# Side-chain chemistry at a minibinder–acetyltransferase interface

The target is an acetyltransferase from Tepidibacillus.

Target sequence: MQKLIYKLVTNQQELKDAFSIREVVFIDEQQVPKELEMDEYDNTATHFIVYDDKRPVATARMREYHDPSTVKIERVAVLKDERGKGIGKKLMTFIEQEALKMGFKTLRLNAQRHAETFYKDLGYMTISEAFDEAGIEHVTMEKKS

Starting binder sequence: SKYTFEEVMKEVDELVEMKKKGHREYLKKQPGYTEKKLESVLKRVEEIREEAEELAKKVDVSTDEGKKEVMDFAFEEMLDLRDIVVGNFNKN

Computed backbone of the complex, before any changes:
Amino acid sequence: MQKLIYKLVTNQQELKDAFSIREVVFIDEQQVPKELEMDEYDNTATHFIVYDDKRPVATARMREYHDPSTVKIERVAVLKDERGKGIGKKLMTFIEQEALKMGFKTLRLNAQRHAETFYKDLGYMTISEAFDEAGIEHVTMEKKS
Amino acid sequence: SKYTFEEVMKEVDELVEMKKKGHREYLKKQPGYTEKKLESVLKRVEEIREEAEELAKKVDVSTDEGKKEVMDFAFEEMLDLRDIVVGNFNKN
Repeated sequence: MQKLIYKLVTNQQELKDAFSIREVVFIDEQQVPKELEMDEYDNTATHFIVYDDKRPVATARMREYHDPSTVKIERVAVLKDERGKGIGKKLMTFIEQEALKMGFKTLRLNAQRHAETFYKDLGYMTISEAFDEAGIEHVTMEKKS
Repeated sequence: SKYTFEEVMKEVDELVEMKKKGHREYLKKQPGYTEKKLESVLKRVEEIREEAEELAKKVDVSTDEGKKEVMDFAFEEMLDLRDIVVGNFNKN
């Protein structure tokens, strides 16, 4: 059984590890150009990291969104060789717990249609019509405390 | 007065060109690529540019606060578009 540590990023090495996960998953695997992956919110967001012993295996970020009681969850990534083990689900649960400790009431995210069931299983509700925007089907999802 | 309208819009235009380049590069590599999909995404990028310009006419962009309001609008809309186009979650 893997012993995994779910935590807030609190130092530069952990931040570097979070960015290294995003590089592997989004830039290398999914071929997302740096122009789309890196943005100004990386400097102010709350970052999360998951370690298997000393190896970083998953990350996400959250940032205040529209009002002071709402966070948007973004950049959820699990290394390919670690997928299918429930790490993404546990990471989302950890993020929710940390957001509540910080006083946030609402968690928001955008999901492509194929990921909607995953978030529904975590207690998120679809709050928008499923609609093509820019030729891509997506929904906005929300979980309230 | 720290900024002119033209200086703020130059920054918006640099962001716009960067995001157009990024979306073009990304979409052309994806299974199911169509020029119609690319055109739709690039159209949304241009709409964001236009909306940022209209906001820049309404706020005092000569101040740090006004410039930040315009740039934050553009950053947020571009991020929403990235999430739609790329997806915000890899398979877990």

Every structure described here is computed, and every gain, loss or unchanged outcome is likewise an estimate, not a measurement.

## The binder's helices

The starting binder is the first template, the best design so far on which substitutions are made. With lysine in place of Asp72 and aspartate in place of Arg82, it underperforms in silico. Asp72 only grazes the target, but Arg82 lies against target Leu36 and Arg75 and forms a salt bridge with Glu37. Aspartate, shorter and oppositely charged, keeps just a faint contact with Leu36, which may explain the decline.

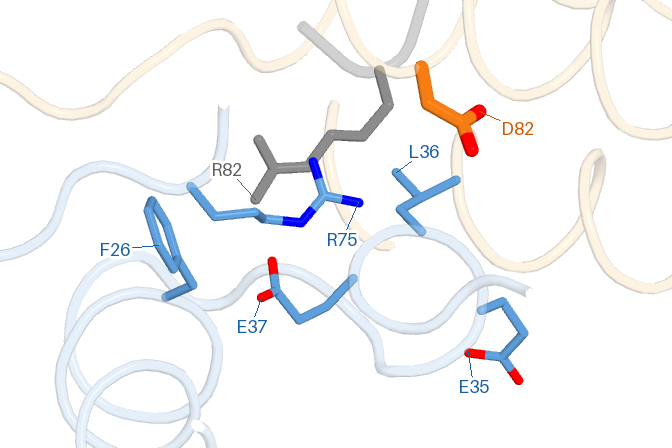
Aspartate in place of Arg82 near target Leu36, Glu37 and Arg75, with the old side chain gray, the new one orange and target residues blue. In every panel, a dashed line is a polar contact in that particular model; some don't hold up in repeat predictions, and the text doesn't count them.

Serine in place of Val41 and leucine in place of Arg82 have a strongly negative predicted effect. No reliable binding arrangement emerges. Val41 only skims target Ala134, so leucine's inability to pair with target Glu37 is the more obvious suspect.

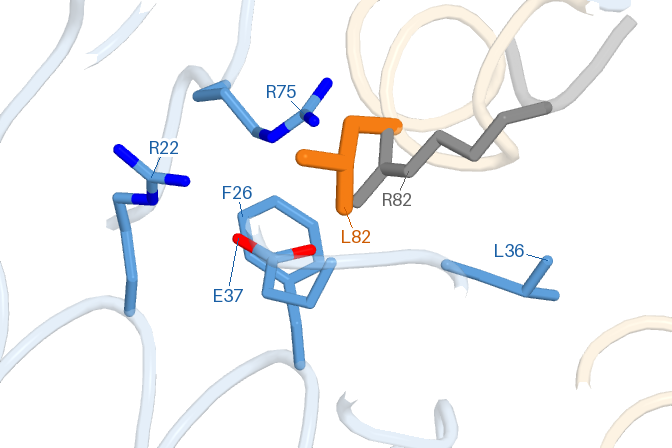
Leucine in place of Arg82, overlaid on the template's pose near target Leu36 and Glu37.

A design with glycine in place of Lys29 and valine in place of Ile84 comes out far behind in the prediction. Its placement is uncertain. Glycine could loosen the first helix, while valine may fill less of the space Ile84 occupies against target Glu133, Ile136 and His138.

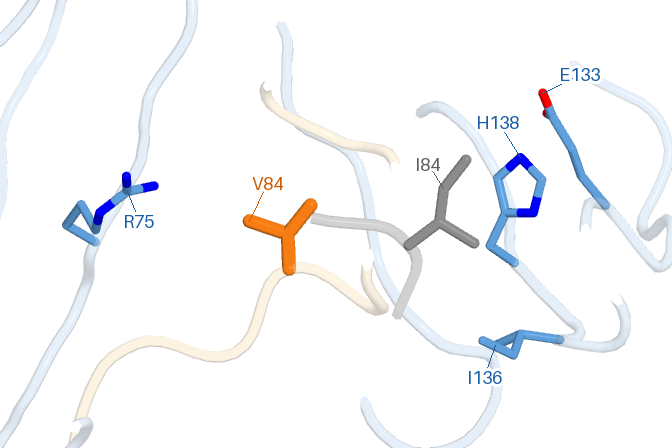
Valine in place of Ile84, overlaid on the template's pose beside target Glu133, Ile136 and His138.

Phenylalanine in place of both Gly22 and Tyr26 is expected to reduce affinity sharply. In the template, Gly22 sits near target Pro33, Glu35 and Leu36, and Tyr26 rests on target Gln31, Val32 and Pro33. A ring at position 22 might crowd this patch, though there is no dependable model to confirm it.

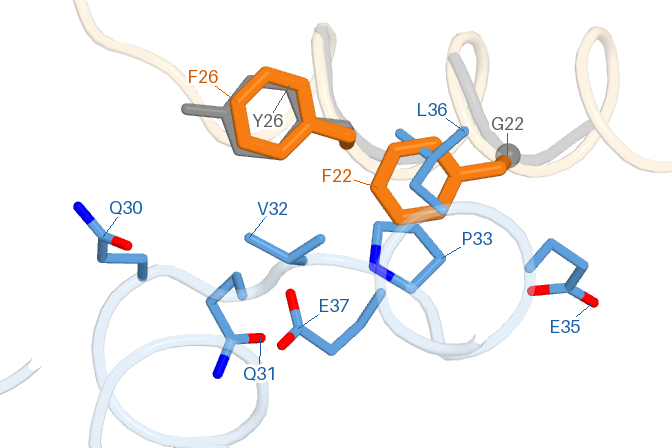
Phenylalanine in place of Gly22 and Tyr26, overlaid on the template's pose near target Val32, Pro33 and Leu36.

With tyrosine in place of Lys29 and lysine in place of Glu76, the binder is predicted to bind worse. Position 29 stays peripheral. Lys76 keeps contact with target Tyr65 but loses glutamate's hydrogen bond to Tyr41 and salt bridge to Arg63. A positive charge is probably unwelcome beside that arginine.

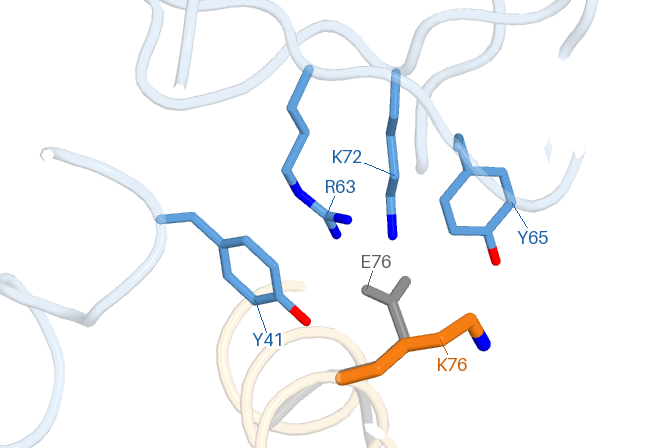
Lysine in place of Glu76 among target Tyr41, Arg63 and Tyr65.

Aspartate in place of Gly22, paired with tyrosine in place of Glu25, underperforms badly in silico. The complex cannot be modelled with confidence. One acid near target Glu35 is removed, but another arrives at position 22, where both charge and size may be unsuitable.

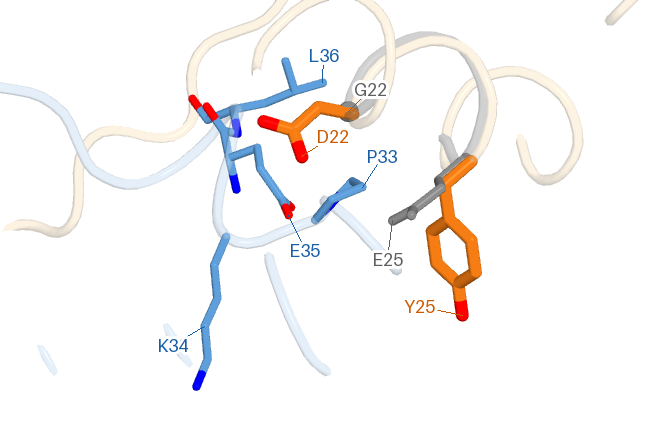
Aspartate in place of Gly22 and tyrosine in place of Glu25, overlaid on the template's pose near target Pro33 and Glu35.

For phenylalanine in place of His23 and isoleucine in place of Glu76, the predicted effect is about neutral, and the template stays. Either ring at position 23 meets target Leu36. Ile76 leans on target Tyr41 without glutamate's polar bonds, while binder Asp80 takes over the salt bridge to target Arg63, possibly compensating.

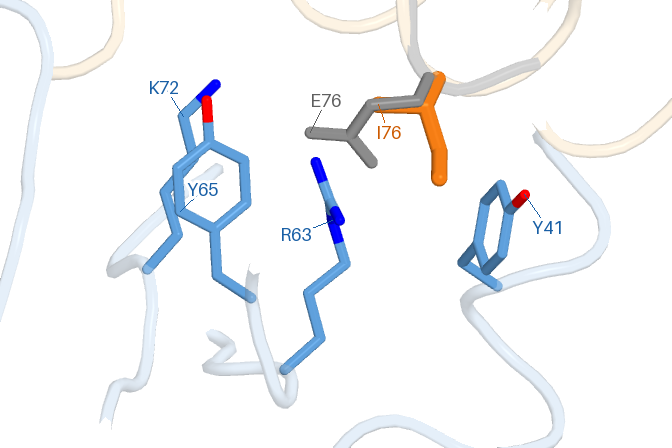
Isoleucine in place of Glu76 beside target Tyr41 and Arg63.

Aspartate in place of Met18 and asparagine in place of Gln30 leave the design far behind in the prediction. It has no trustworthy bound structure. Binder Gln30 makes little contact, whereas Met18 lies against target Glu35, which could repel an aspartate.

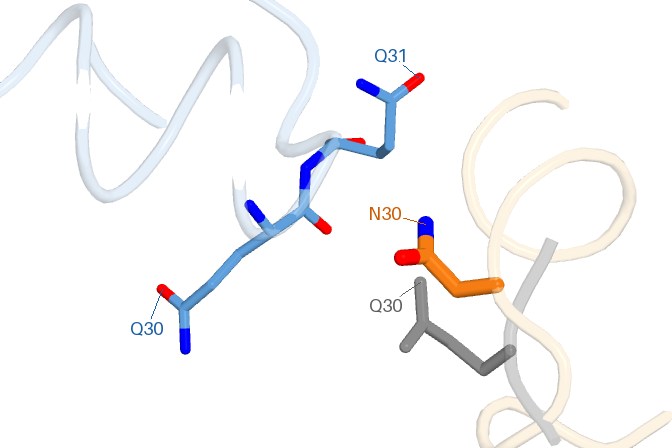
Asparagine in place of binder Gln30, overlaid on the template's pose near target Gln30 and Gln31.

## The binder's tail and the helical contacts

A design with tyrosine in place of Phe75 and methionine in place of Phe89 outperforms in silico and becomes the template. Tyr75 preserves the contacts with target Glu40 and Tyr41. Met89 still meets target Val76, Phe118 and Tyr119, though no longer Gly88. A flexible side chain may suit this hydrophobic patch, but the contacts do not clearly explain the gain, and neither substitution is tested alone.

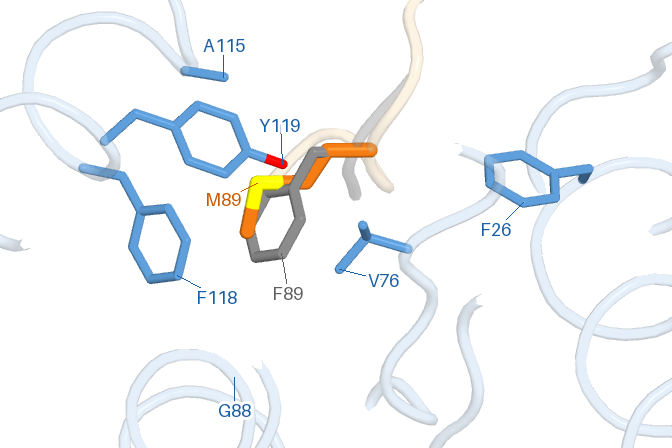
Methionine in place of Phe89 among target Val76, Phe118 and Tyr119.

Aspartate in place of Glu76 and leucine in place of Ile84 are expected to reduce affinity. Asp76 keeps the bridge to target Arg63 and reaches His66, but bonds to Tyr41 only through its backbone. Leu84 touches more target residues, yet its backbone hydrogen bond moves from Gln112 to His138, and binder Met89 loses target Tyr119. Even conservative substitutions can apparently disturb the fit.

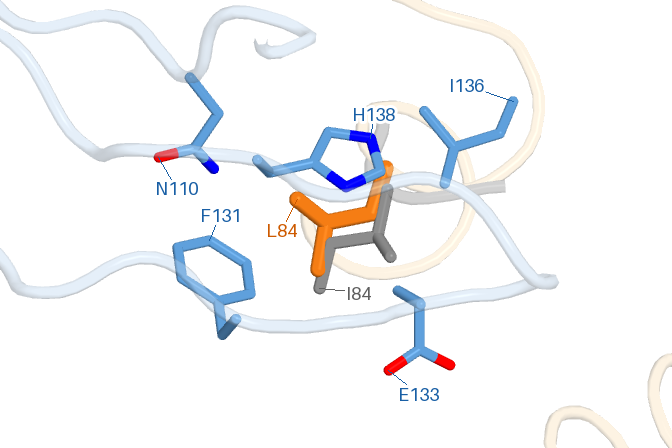
Leucine in place of Ile84 beside target Asn110, Phe131 and His138.

The predicted effect of phenylalanine in place of His23 with asparagine in place of Lys91 is negative. Position 23 again keeps target Leu36. Asn91 contacts target Val78, giving up backbone hydrogen bonds to target Gln30 and Arg83. Binder Asn88 and Asn90 also lose their backbone pairing with target Val76, suggesting a less secure tail.

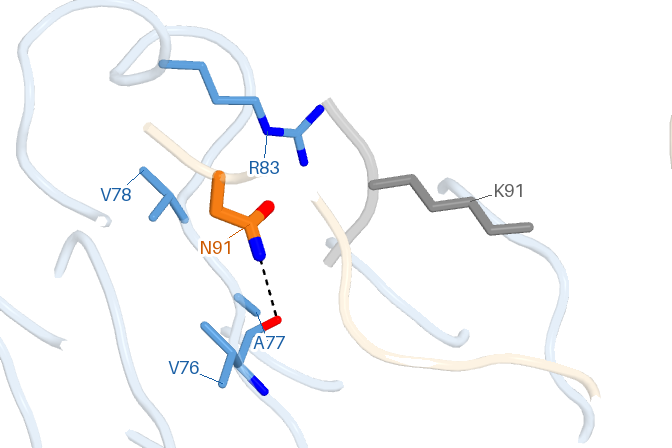
Asparagine in place of Lys91 near target Val78 and Arg83, with the old binder overlaid on the new pose.

Given phenylalanine in place of Tyr26 and alanine in place of Arg82, the binder is predicted to bind much worse. Phe26 retains tyrosine's contacts and adds target Leu36. Ala82 loses target Glu37 and Arg75 and hardly reaches Leu36, making the missing arginine the likelier cause.

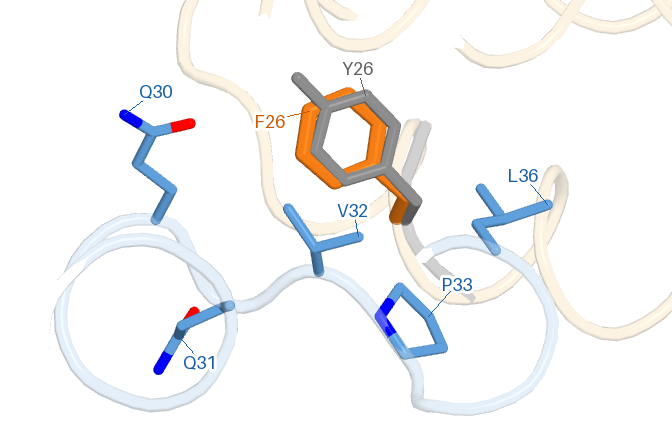
Phenylalanine in place of Tyr26 beside target Gln31, Val32, Pro33 and Leu36.

Glutamine in place of Gly87 with tryptophan in place of Asn92 underperforms by a wide margin in silico. Gln87 makes only glancing contact. Trp92, unlike the barely engaged asparagine, settles among target Val76, Val78, Met92, Phe118 and Tyr119. However, binder Asp83 loses its salt bridge to target Arg75, and binder Glu76 and Leu79 each shed a contact. Accommodating the large ring may come at the third helix's expense.

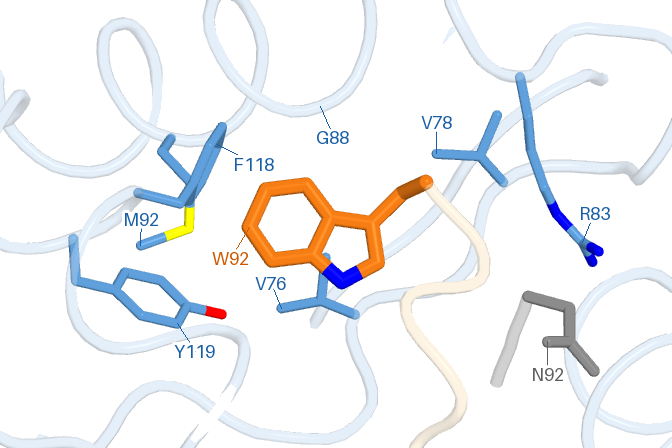
Tryptophan in place of Asn92 near target Val76, Phe118 and Tyr119, with the old binder overlaid on the new pose.

## Around target Leu36 and the charged strands

With alanine in place of Gly22 and histidine in place of Asp80, the design comes out ahead in the prediction and becomes the template. Alanine's methyl group rests on target Pro33 and Leu36, plausibly filling a space too tight for phenylalanine or aspartate. His80 trades a salt bridge with target Lys72 for a hydrogen bond to Asn110, and binder Glu25 no longer sits close to the like-charged target Glu35. Either substitution could be responsible.

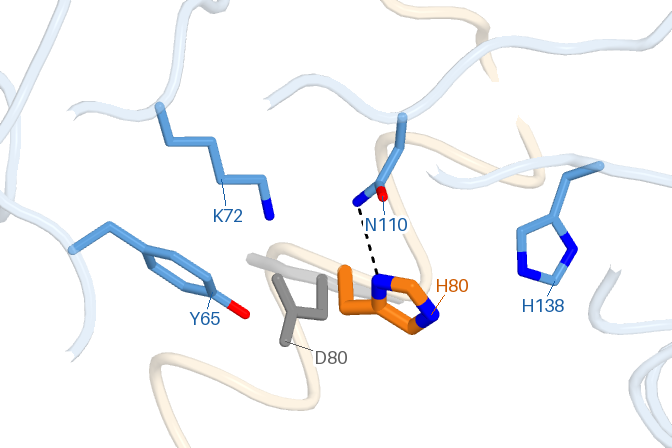
Histidine in place of Asp80 near target Lys72 and Asn110.

Tryptophan in place of Arg82 and glutamate in place of Lys91 are expected to reduce affinity greatly. Position 91 makes little contact before or after. Trp82 covers target Phe26, Leu36 and Arg75 and hydrogen-bonds to the Leu36 backbone. The salt bridge to target Glu37 disappears, as does the one from binder Asp83 to target Arg75, and extra packing seems a poor exchange.

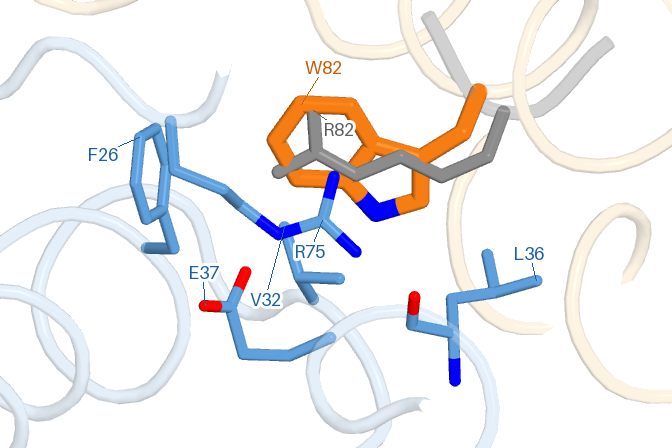
Tryptophan in place of Arg82 among target Phe26, Leu36, Glu37 and Arg75.

For phenylalanine in place of Arg82 with tryptophan in place of Val85, the predicted effect is strongly negative. No convincing complex results. Phenylalanine offers target Glu37 no charge partner, and bulk at position 85 might disrupt that residue's backbone hydrogen bond to target Gln112.

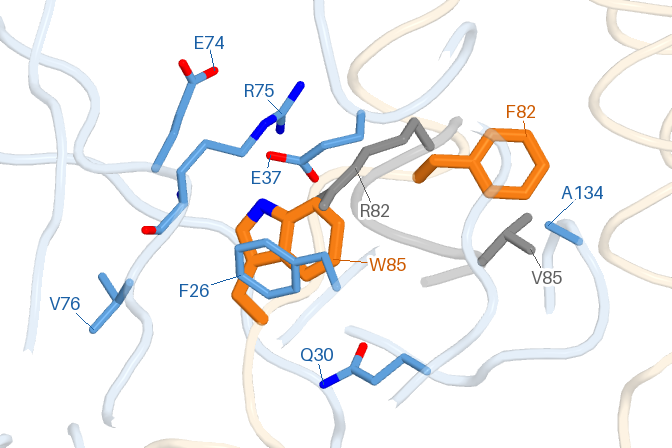
Phenylalanine in place of Arg82 and tryptophan in place of Val85, with target Phe26, Glu37 and Arg75.

Asparagine in place of both Leu79 and Lys91 is expected to enhance affinity, and both substitutions are kept. Asn79 preserves leucine's contact with target Tyr41 and adds hydrogen bonds to Arg61, Glu74 and Arg75. An amide both donates and accepts such bonds, which suits these mixed charges. Asn91 lies against target Arg83 and pairs backbones with Gly84. Since Asn91 also appears in a design that falls behind, Asn79 may matter more, but the templates differ and neither substitution is isolated.

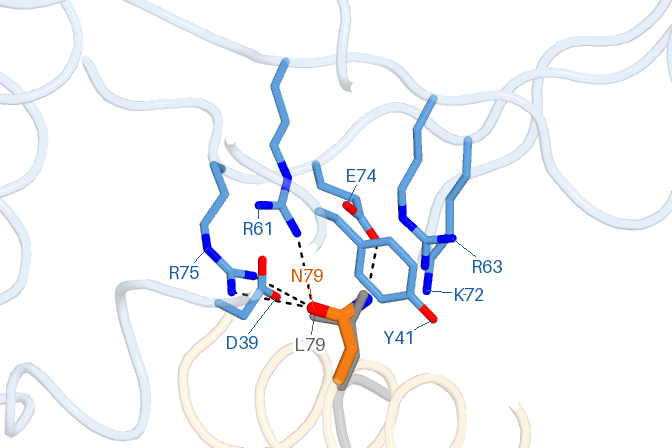
Asparagine in place of Leu79 among target Tyr41, Arg61, Glu74 and Arg75.

## The whole interface

The best design carries Ala22, Tyr75, Asn79, His80, Met89 and Asn91. It is predicted to bind far better than the starting binder, with a confidently modelled interface.

Final binder sequence: SKYTFEEVMKEVDELVEMKKKAHREYLKKQPGYTEKKLESVLKRVEEIREEAEELAKKVDVSTDEGKKEVMDFAYEEMNHLRDIVVGNMNNN

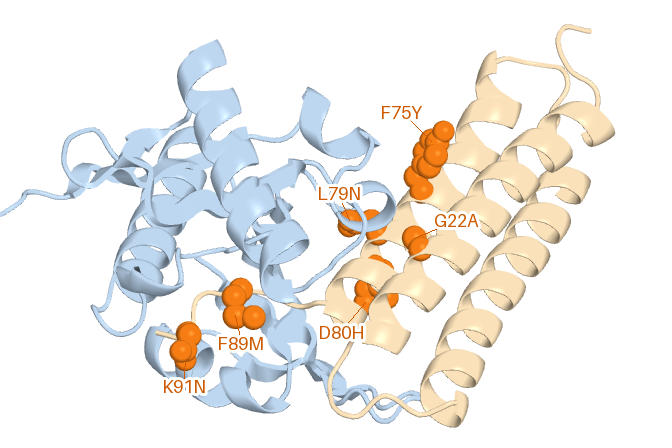
The final complex, with the target pale blue, the binder pale orange and side chains that differ from the start as orange spheres.

The predictions favor a largely polar third helix. Binder Glu76 pairs with target Arg63, Asn79 bonds to the target's charged strands, and His80 and Asp83 reach target Asn110, flanked by packing from binder Tyr75 and Ile84. Arginine appears preferred at position 82, opposite target Glu37: every design replacing it falls behind, although each also carries another substitution.

On the first helix, they favor a small alanine at position 22 and rings at 23 and 26, covering target Val32, Pro33 and Leu36. In the tail, they favor flexible methionine and hydrogen-bonding asparagines. Binder Met89 ends up against target Val25 and Phe26, pairing backbones with Val76 and Val78.

The predictions argue against bulk or acid at binder position 22, acid at 18, positive charge at 76, altered branching at 84, and large rings that gain packing while salt bridges are lost. Each caution is an inference from paired substitutions.